# Shaping a minibinder against a Rhizobium oxidoreductase protein

The target is an oxidoreductase molybdopterin-binding domain-containing protein from Rhizobium, or possibly one domain of it.

Target sequence: MSANKLQIGVSAALFLIASSASAGQIILDGEVKPPVKISSEQFESFPHIELVVKGQDGTLFKYSGVELSKILTFAKIPIKGDLKGKDIDKYLVALGADGFGAVFSLPEFDAGKFIVADKLNGKPLAVTDGPLQIISPDETRRSRWVKNLVRLTIQRARP

The site lies mostly on the target's β-strands. It includes nonpolar Val93 and Leu95, aromatic Tyr91, polar Thr153 and Gln155, and positively charged Lys37 and Arg151. A loop bearing Ala97 and Asp98 leads into a strand containing Gly99 and Gly101.

The binder is a helical protein of 63 residues.

Starting sequence: MSAYDFAREQLKNQPEQLKEFERLFRKNKRNFGPLLPDDTFAFAVMARFGISEEQYYEWKASQ

The predicted pose of the binder on its target:
């Protein structure tokens, strides 16, 4: 008699508890070989900057986080002065664990100011937004403010 | 098998979480399906449910 099959349900509950160790982690893959993992410890070690964003009611929101360009450079993805013609057709898809995503071309990192935030007003992000969120402060709409960011997949545009 | 199928098996006894996993997977795939492999969308969403890529690869290696 195979009684072992009933234990899978208990293991699933333990997985949910143990998964907190993977929170705040980003994986870069696609045109990144081998994939690059940024652990929460690695993320904390990067220089952090602050951005102030005004809400619709005039409330100021101070986000703290790591420049997305720094994460890309760490993963050796060519941007700014390292971006050559052979790579100009590359873009990334930023994926959140909430099923949302956004697209960024590599050239827009020349002038664009994007961060991956881990704090708002000195506190961790709300559960619904965090642990990591892309902040794009210079855009009128928050269309690319990917919540619960977990993955950056580098792709190449194809005619 | 796919990471999508693996995640569904992990969640089969949690029907509300299973429905949410499937919904979030379809949401990502609806917008980016032609651009990325299905496993990429599954991996992104699995994290919300405490299922890691490592768990999938360990399972796949045992097949």
């Amino acid at each position: 008699m195979s009684a072992n099959k009933l234990q899978i349900g208990v293991s699933a509950a333990l997985f949910l508890i143990a998964s907190s160790a993977s929170a705040g982690q980003i994986i870069l893959d696609g045109e990144v070989k081998p994939p690059v993992k940024i652990s929460s410890e690695q993320f904390e070690s990067f220089p952090h900057i602050e951005l102030v964003v005004k809400g619709q009611d005039g409330t100021l929101f101070k986000y703290s986080g790591v420049e997305l360009s720094k994460i890309l450079t760490f993963a050796k993805i060519p941007i700014k002065g390292d971006l050559k013609g052979k790579d100009i057709d590359k873009y990334l898809v930023a994926l959140g664990a909430d099923g949302f995503g956004a697209v960024f071309s590599l050239p827009e990192f020349d002038a664009g100011k994007f961060i991956v935030a881990d704090k708002l007003n000195g506190k961790p992000l709300a559960v619904t937004d965090g642990p990591l969120q892309i902040i794009s402060p210079d855009e009128t709409r928050r269309s690319r403010w990917v919540k619960n960011l977990v993955r950056l997949t580098i792709q190449r545009a194809r005619p | 098998m796919s990471a999508y199928d693996f995640a569904r098996e992990q969640l089969k006894n949690q029907p509300e979480q299973l429905k949410e996993f499937e919904r979030l997977f379809r949401k990502n795939k609806r917008n980016f399906g032609p651009l990325l492999p299905d496993d990429t969308f599954a991996f992104a969403v699995m994290a919300r449910f405490g299922i890691s890529e490592e768990q999938y690869y360990e399972w796949k290696a045992s097949q």

Each round mutates the working design, meaning the best so far, and is compared with it. All structures and outcomes here are a model's predictions, plausible but untested by experiment.

## Round 1

Binder valine 45 changes to methionine and arginine 48 to asparagine, both in helix 3. Val45 grazes target Ala97 and Gly99, while Arg48 rests against that same alanine.

With these mutations in place, predicted binding is weaker, and the working design stays. The variant cannot be placed reliably on the target, so no contacts explain the loss.

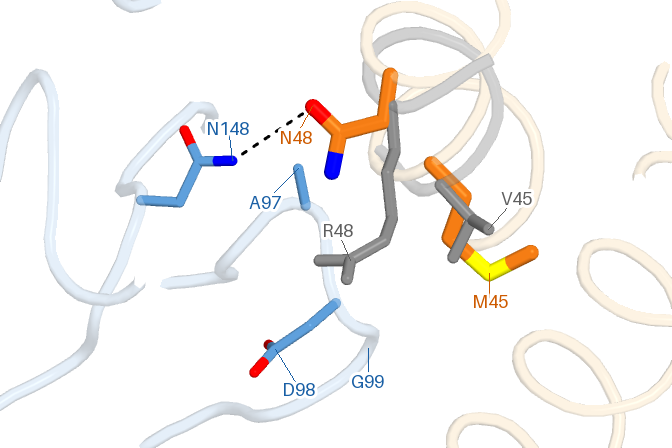
Arginine 48 to asparagine and valine 45 to methionine, with old side chains gray, new ones orange, and target Ala97, Asp98, Gly99 and Asn148 blue. These views use one predicted model apiece and draw its polar contacts as dashes; a bond that most other predictions lack is treated as absent in the text.

## Round 2

Binder glutamine 17 changes to alanine in helix 2, and phenylalanine 43 to leucine in helix 3. Gln17 has no lasting target contact; Phe43 lies against target Arg151.

This variant is predicted to engage the target more strongly and becomes the working design. Leu43 still meets the arginine. The binder shifts, its Arg48 gaining target Asp98 and its Phe32 losing target Val103. Leucine may fit the arginine's hydrocarbon stem better, or alanine may steady helix 2.

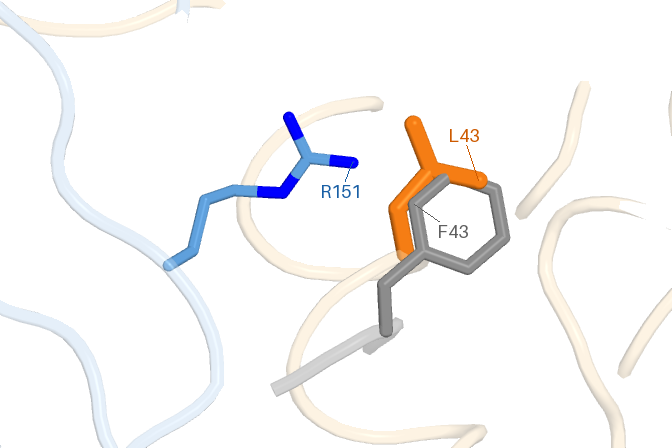
Phenylalanine 43 to leucine, beside target Arg151.

## Round 3

Binder asparagine 28 changes to serine and leucine 36 to threonine. Asn28, in helix 2, touches target Gly99; Leu36, in a loop, covers target Val93, Leu95, Thr153 and Gln155.

The pair is modelled as affinity-reducing and is dropped. In a shifted pose, Ser28 adds a backbone hydrogen bond to target Gly99, while Thr36 hydrogen-bonds to target Gln155 but loses leucine's other partners. These bonds and gains elsewhere apparently cannot replace the lost nonpolar packing.

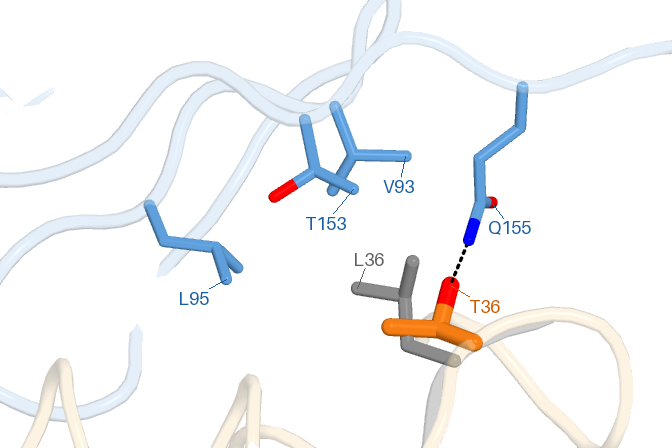
Leucine 36 to threonine, with target Val93, Leu95, Thr153 and Gln155.

## Round 4

Binder valine 45 changes to proline. This helix 3 valine only brushes target Ala97.

Computed affinity goes down sharply, so valine stays. No dependable bound arrangement emerges. Proline lacks the backbone hydrogen used in helical bonding and may distort helix 3 in this particular sequence.

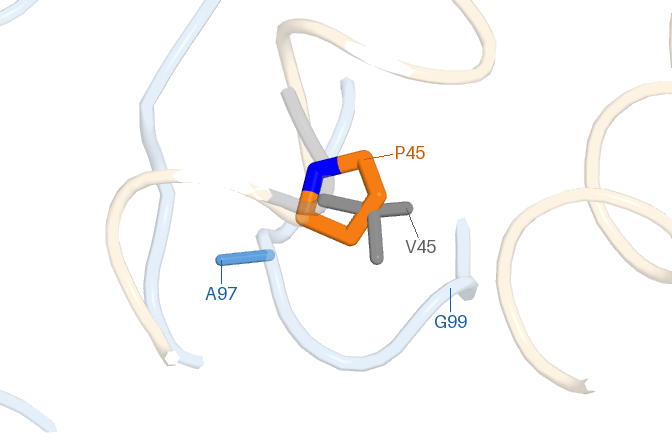
Valine 45 to proline, near target Ala97 and Gly99.

## Round 5

Binder phenylalanine 32 changes to methionine, leucine 43 to glutamate and glutamate 53 to arginine. Phe32, in helix 2, sits on target Val93 and Gly101. Leu43 leans on target Arg151, with which Glu53 in helix 4 forms a salt bridge.

The variant is expected to associate far less readily and is discarded. Its position on the target is uncertain. Reversing the salt bridge's acidic partner, losing the ring and charging a packing position could each contribute.

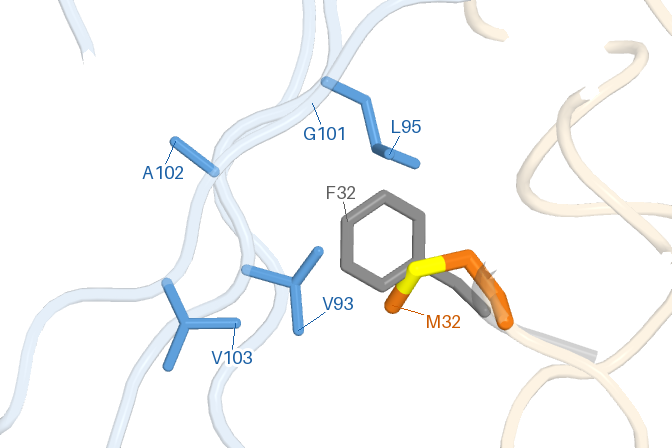
Phenylalanine 32 to methionine, with target Val93, Leu95 and Gly101.

## Round 6

Binder asparagine 28 changes to leucine, valine 45 to proline and arginine 48 to lysine. Asn28 touches target Gly99, Val45 skims target Ala97, and Arg48 meets target Ala97 and Asp98.

In the model, this combination seems favorable to binding, and all three mutations carry forward. The pose shifts: Leu28 lies on target Gly99, Pro45 still skims target Ala97, and Lys48 keeps only that alanine. Proline alone is very costly in round 4, so its effect evidently depends on its companions. Leucine may cover the glycine's backbone better than asparagine does, though it is not tested alone.

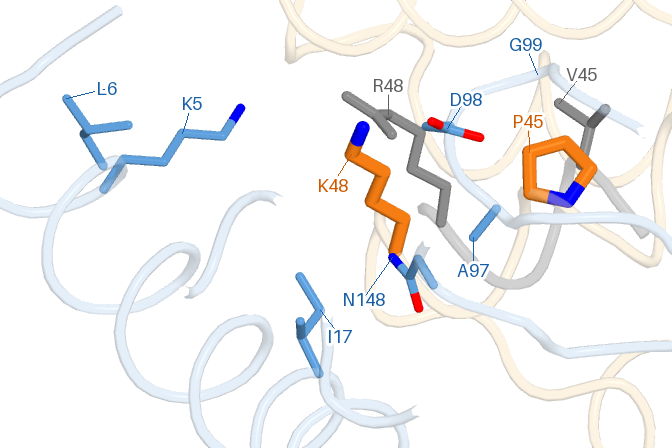
Arginine 48 to lysine and valine 45 to proline, with target residues including Ala97, Asp98 and Gly99.

## Round 7

Binder asparagine 13 changes to valine and phenylalanine 32 to lysine. Asn13, in a loop, has no regular target partner; Phe32 covers target Val93, Leu95 and Gly101.

With both in place, predicted binding is far weaker, and neither is kept. The model finds no convincing complex. A likely cause is the cost of burying lysine's charge on a nonpolar patch.

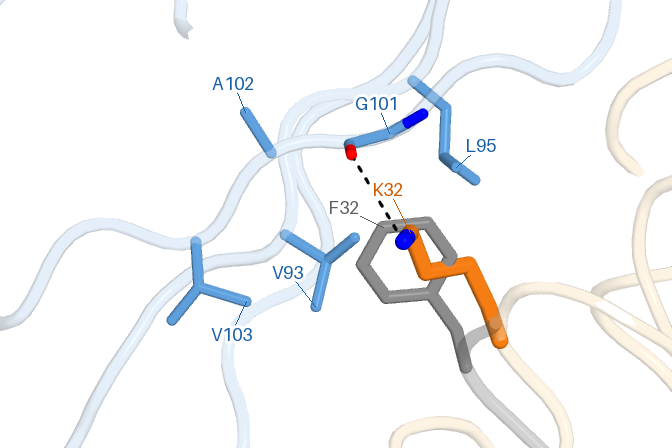
Phenylalanine 32 to lysine, with target Val93, Leu95 and Gly101.

## Round 8

Binder alanine 47 changes to proline in helix 3, and serine 62 to alanine in helix 4. Neither original residue consistently touches the target.

The variant is predicted to engage the target more strongly and becomes the working design. The new residues also lack steady contacts, so the interface does not explain the gain. An effect on the binder's own shape is possible.

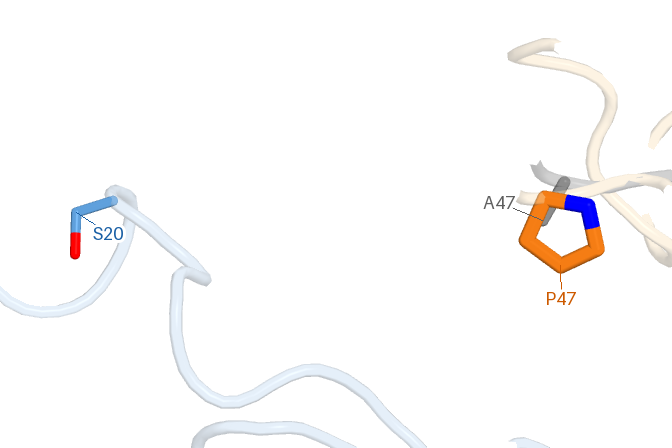
Alanine 47 to proline, with target Ser20.

## Round 9

Binder leucine 35 changes to tryptophan, proline 45 to methionine and lysine 48 to tyrosine. Leu35, in helix 2, presses on target Tyr91 and makes a backbone hydrogen bond to target Gln155. Lys48 contacts target Ala97, which Pro45 just reaches.

The set is modelled as strongly affinity-reducing and is dropped. No trustworthy pose results. All three replacements are larger, so crowding is a plausible cause.

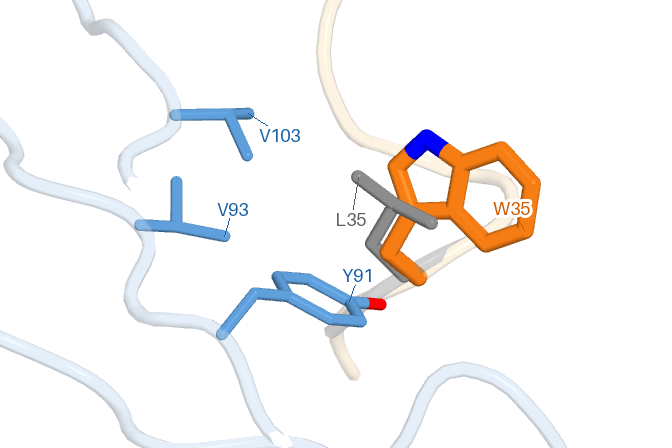
Leucine 35 to tryptophan, with target Tyr91, Val93 and Val103.

## Round 10

Binder phenylalanine 41 changes to leucine. This helix 3 residue has no persistent contact with the target.

Computed affinity goes up, and Leu41 joins the working design. It makes no steady target contact either, so the benefit is presumably indirect, perhaps through better packing within the binder.

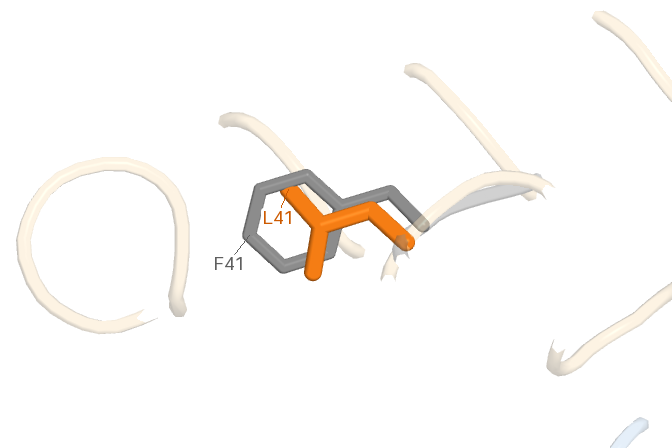
Phenylalanine 41 to leucine, with no target residue close enough to draw.

## Round 11

Binder leucine 36 changes to phenylalanine, lysine 48 to proline and phenylalanine 49 to histidine. Leu36 spans target Val93, Leu95, Thr153 and Gln155. In helix 3, Lys48 now only grazes target Ala97, and Phe49 has no steady target partner.

This variant is expected to associate much less readily and is set aside. Its placement is unresolved. The ring may not fit leucine's space, or the other mutations may disturb helix 3.

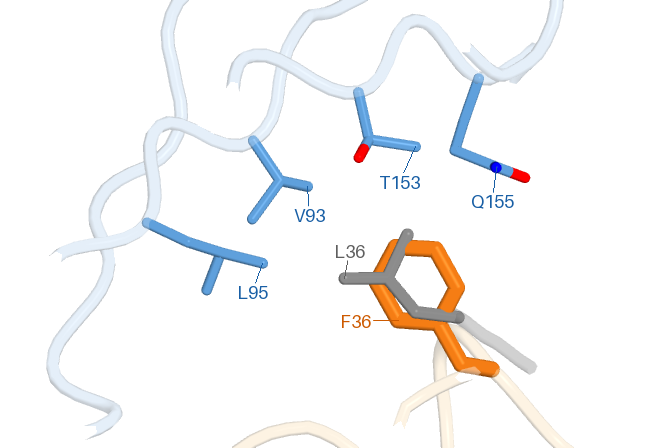
Leucine 36 to phenylalanine, with target Val93, Leu95, Thr153 and Gln155.

## Round 12

Binder lysine 48 changes to glutamine. The lysine makes only glancing contact with target Ala97.

In the model, glutamine seems unfavorable to binding, so lysine stays. Gln48 sits more fully against the alanine, and the binder shifts. Losing a positive charge near target Asp98 might matter, although no salt bridge is seen there.

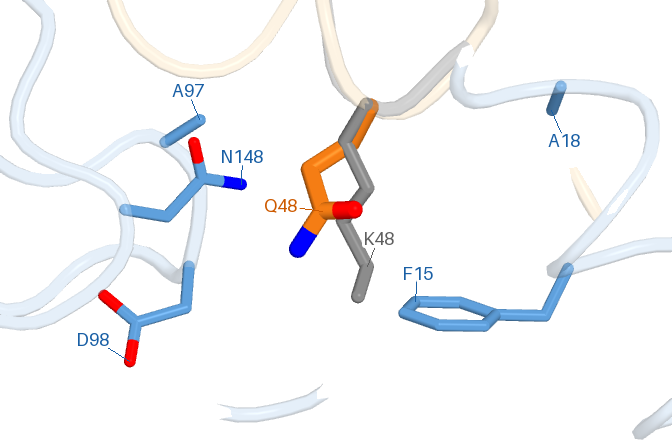
Lysine 48 to glutamine, with target residues including Ala97, Asp98 and Asn148.

## Round 13

Binder leucine 28 changes to asparagine and leucine 43 to phenylalanine, restoring the starting residues. The leucines lie against target Gly99 and Arg151, respectively.

With these reversions in place, predicted binding is far weaker, and both leucines stay. Asn28 only brushes target Gly99 and Phe100, while Phe43 still meets target Arg151. Looser packing at binder position 28 may contribute, but the two effects cannot be separated.

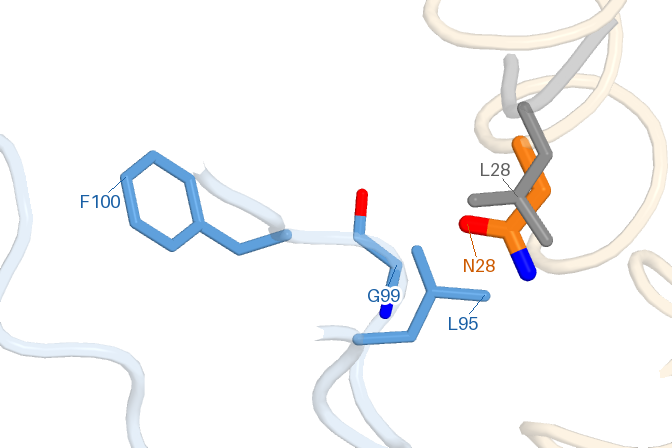
Leucine 28 to asparagine, with target Leu95, Gly99 and Phe100.

## Round 14

Binder leucine 28 changes to methionine, lysine 48 to glutamine and alanine 61 to glutamate. Leu28 covers target Gly99, Lys48 skims target Ala97, and Ala61 in helix 4 has no lasting contact.

The variant is predicted to engage the target much less strongly and is discarded. Met28 keeps the glycine contact, and binder Lys27, Asn31 and Gln48 gain hydrogen bonds to the target's backbone. However, the shifted pose takes binder Leu43 off target Arg151, which may outweigh those bonds. Gln48 is also unfavorable alone in round 12.

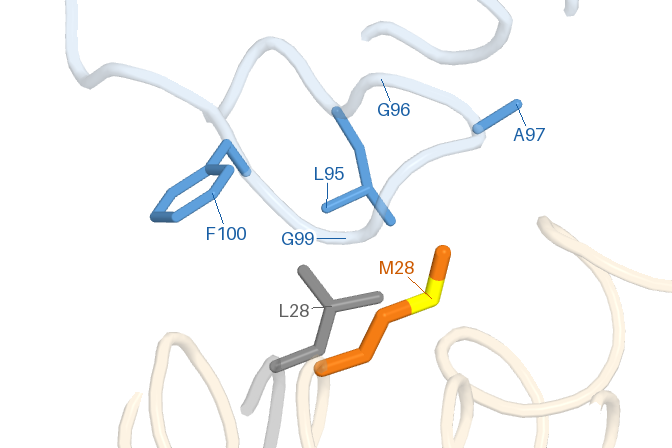
Leucine 28 to methionine, with target Leu95, Ala97, Gly99 and Phe100.

## Round 15

Binder proline 47 changes to asparagine. The proline now lightly touches target Val150.

Computed affinity goes down, so proline stays. Asn47 hydrogen-bonds to target Ser22, outside the main site. Proline's constraint on the backbone may be worth more than that bond.

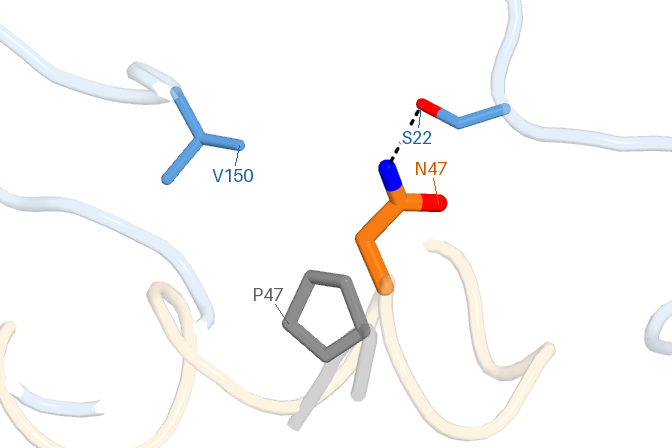
Proline 47 to asparagine, with target Ser22 and Val150.

## Round 16

Binder leucine 43 changes to aspartate, alanine 44 to valine and glycine 50 to serine. In helix 3, Leu43 meets target Arg151 and Ala44 meets target Leu95. Gly50, in a loop, has no steady target contact.

The set is modelled as strongly affinity-reducing and is dropped. No reliable complex emerges. Aspartate could attract the arginine but gives up nonpolar surface, valine may crowd the target leucine, and serine may strain the loop.

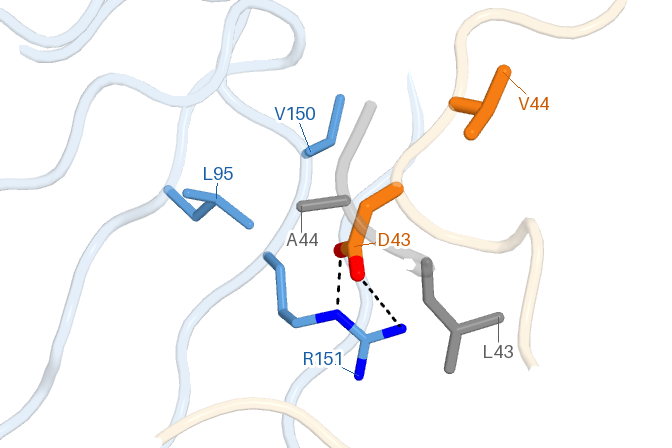
Leucine 43 to aspartate and alanine 44 to valine, with target Leu95, Val150 and Arg151.

## What this target wants from a binder

The best design is the one reached in round 10, with a confidently modelled interface and far better predicted binding than the start. It carries Ala17, Leu28, Leu41, Leu43, Pro45, Pro47, Lys48 and Ala62.

Final sequence: MSAYDFAREQLKNQPEALKEFERLFRKLKRNFGPLLPDDTLALAPMPKFGISEEQYYEWKAAQ

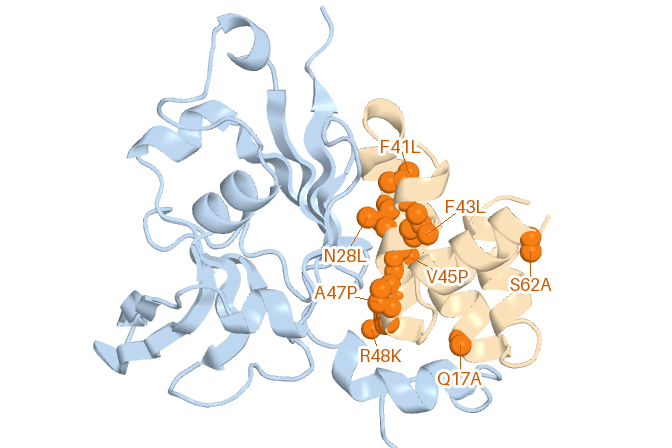
The whole final complex, with the target pale blue, the binder pale orange and side chains that differ from the start as orange spheres.

The predictions favor a closely fitted, nonpolar center. Binder Phe32 and Leu36 cover target Val93 and Leu95, and the binder's small Ala44 also meets that leucine. Binder Leu35 rests on target Tyr91 and bonds through its backbone to target Gln155. Leucines are favored at binder positions 28 and 43, against target Gly99 and Arg151, although that evidence comes from combined mutations.

Around this center, binder Leu24 and Lys27 touch target Asp98 and Gly99, while the binder's acidic Glu53 and Glu54 form salt bridges with target Arg151 and Lys37, respectively. Single mutations favor leucine over phenylalanine at binder position 41, proline over asparagine at 47, and lysine over glutamine at 48, despite little direct contact. The binder's Pro45 appears acceptable only alongside other changes.

The predictions argue against charged or much bulkier side chains in the center, against reversing the charge facing target Arg151, and against trading nonpolar packing for extra hydrogen bonds.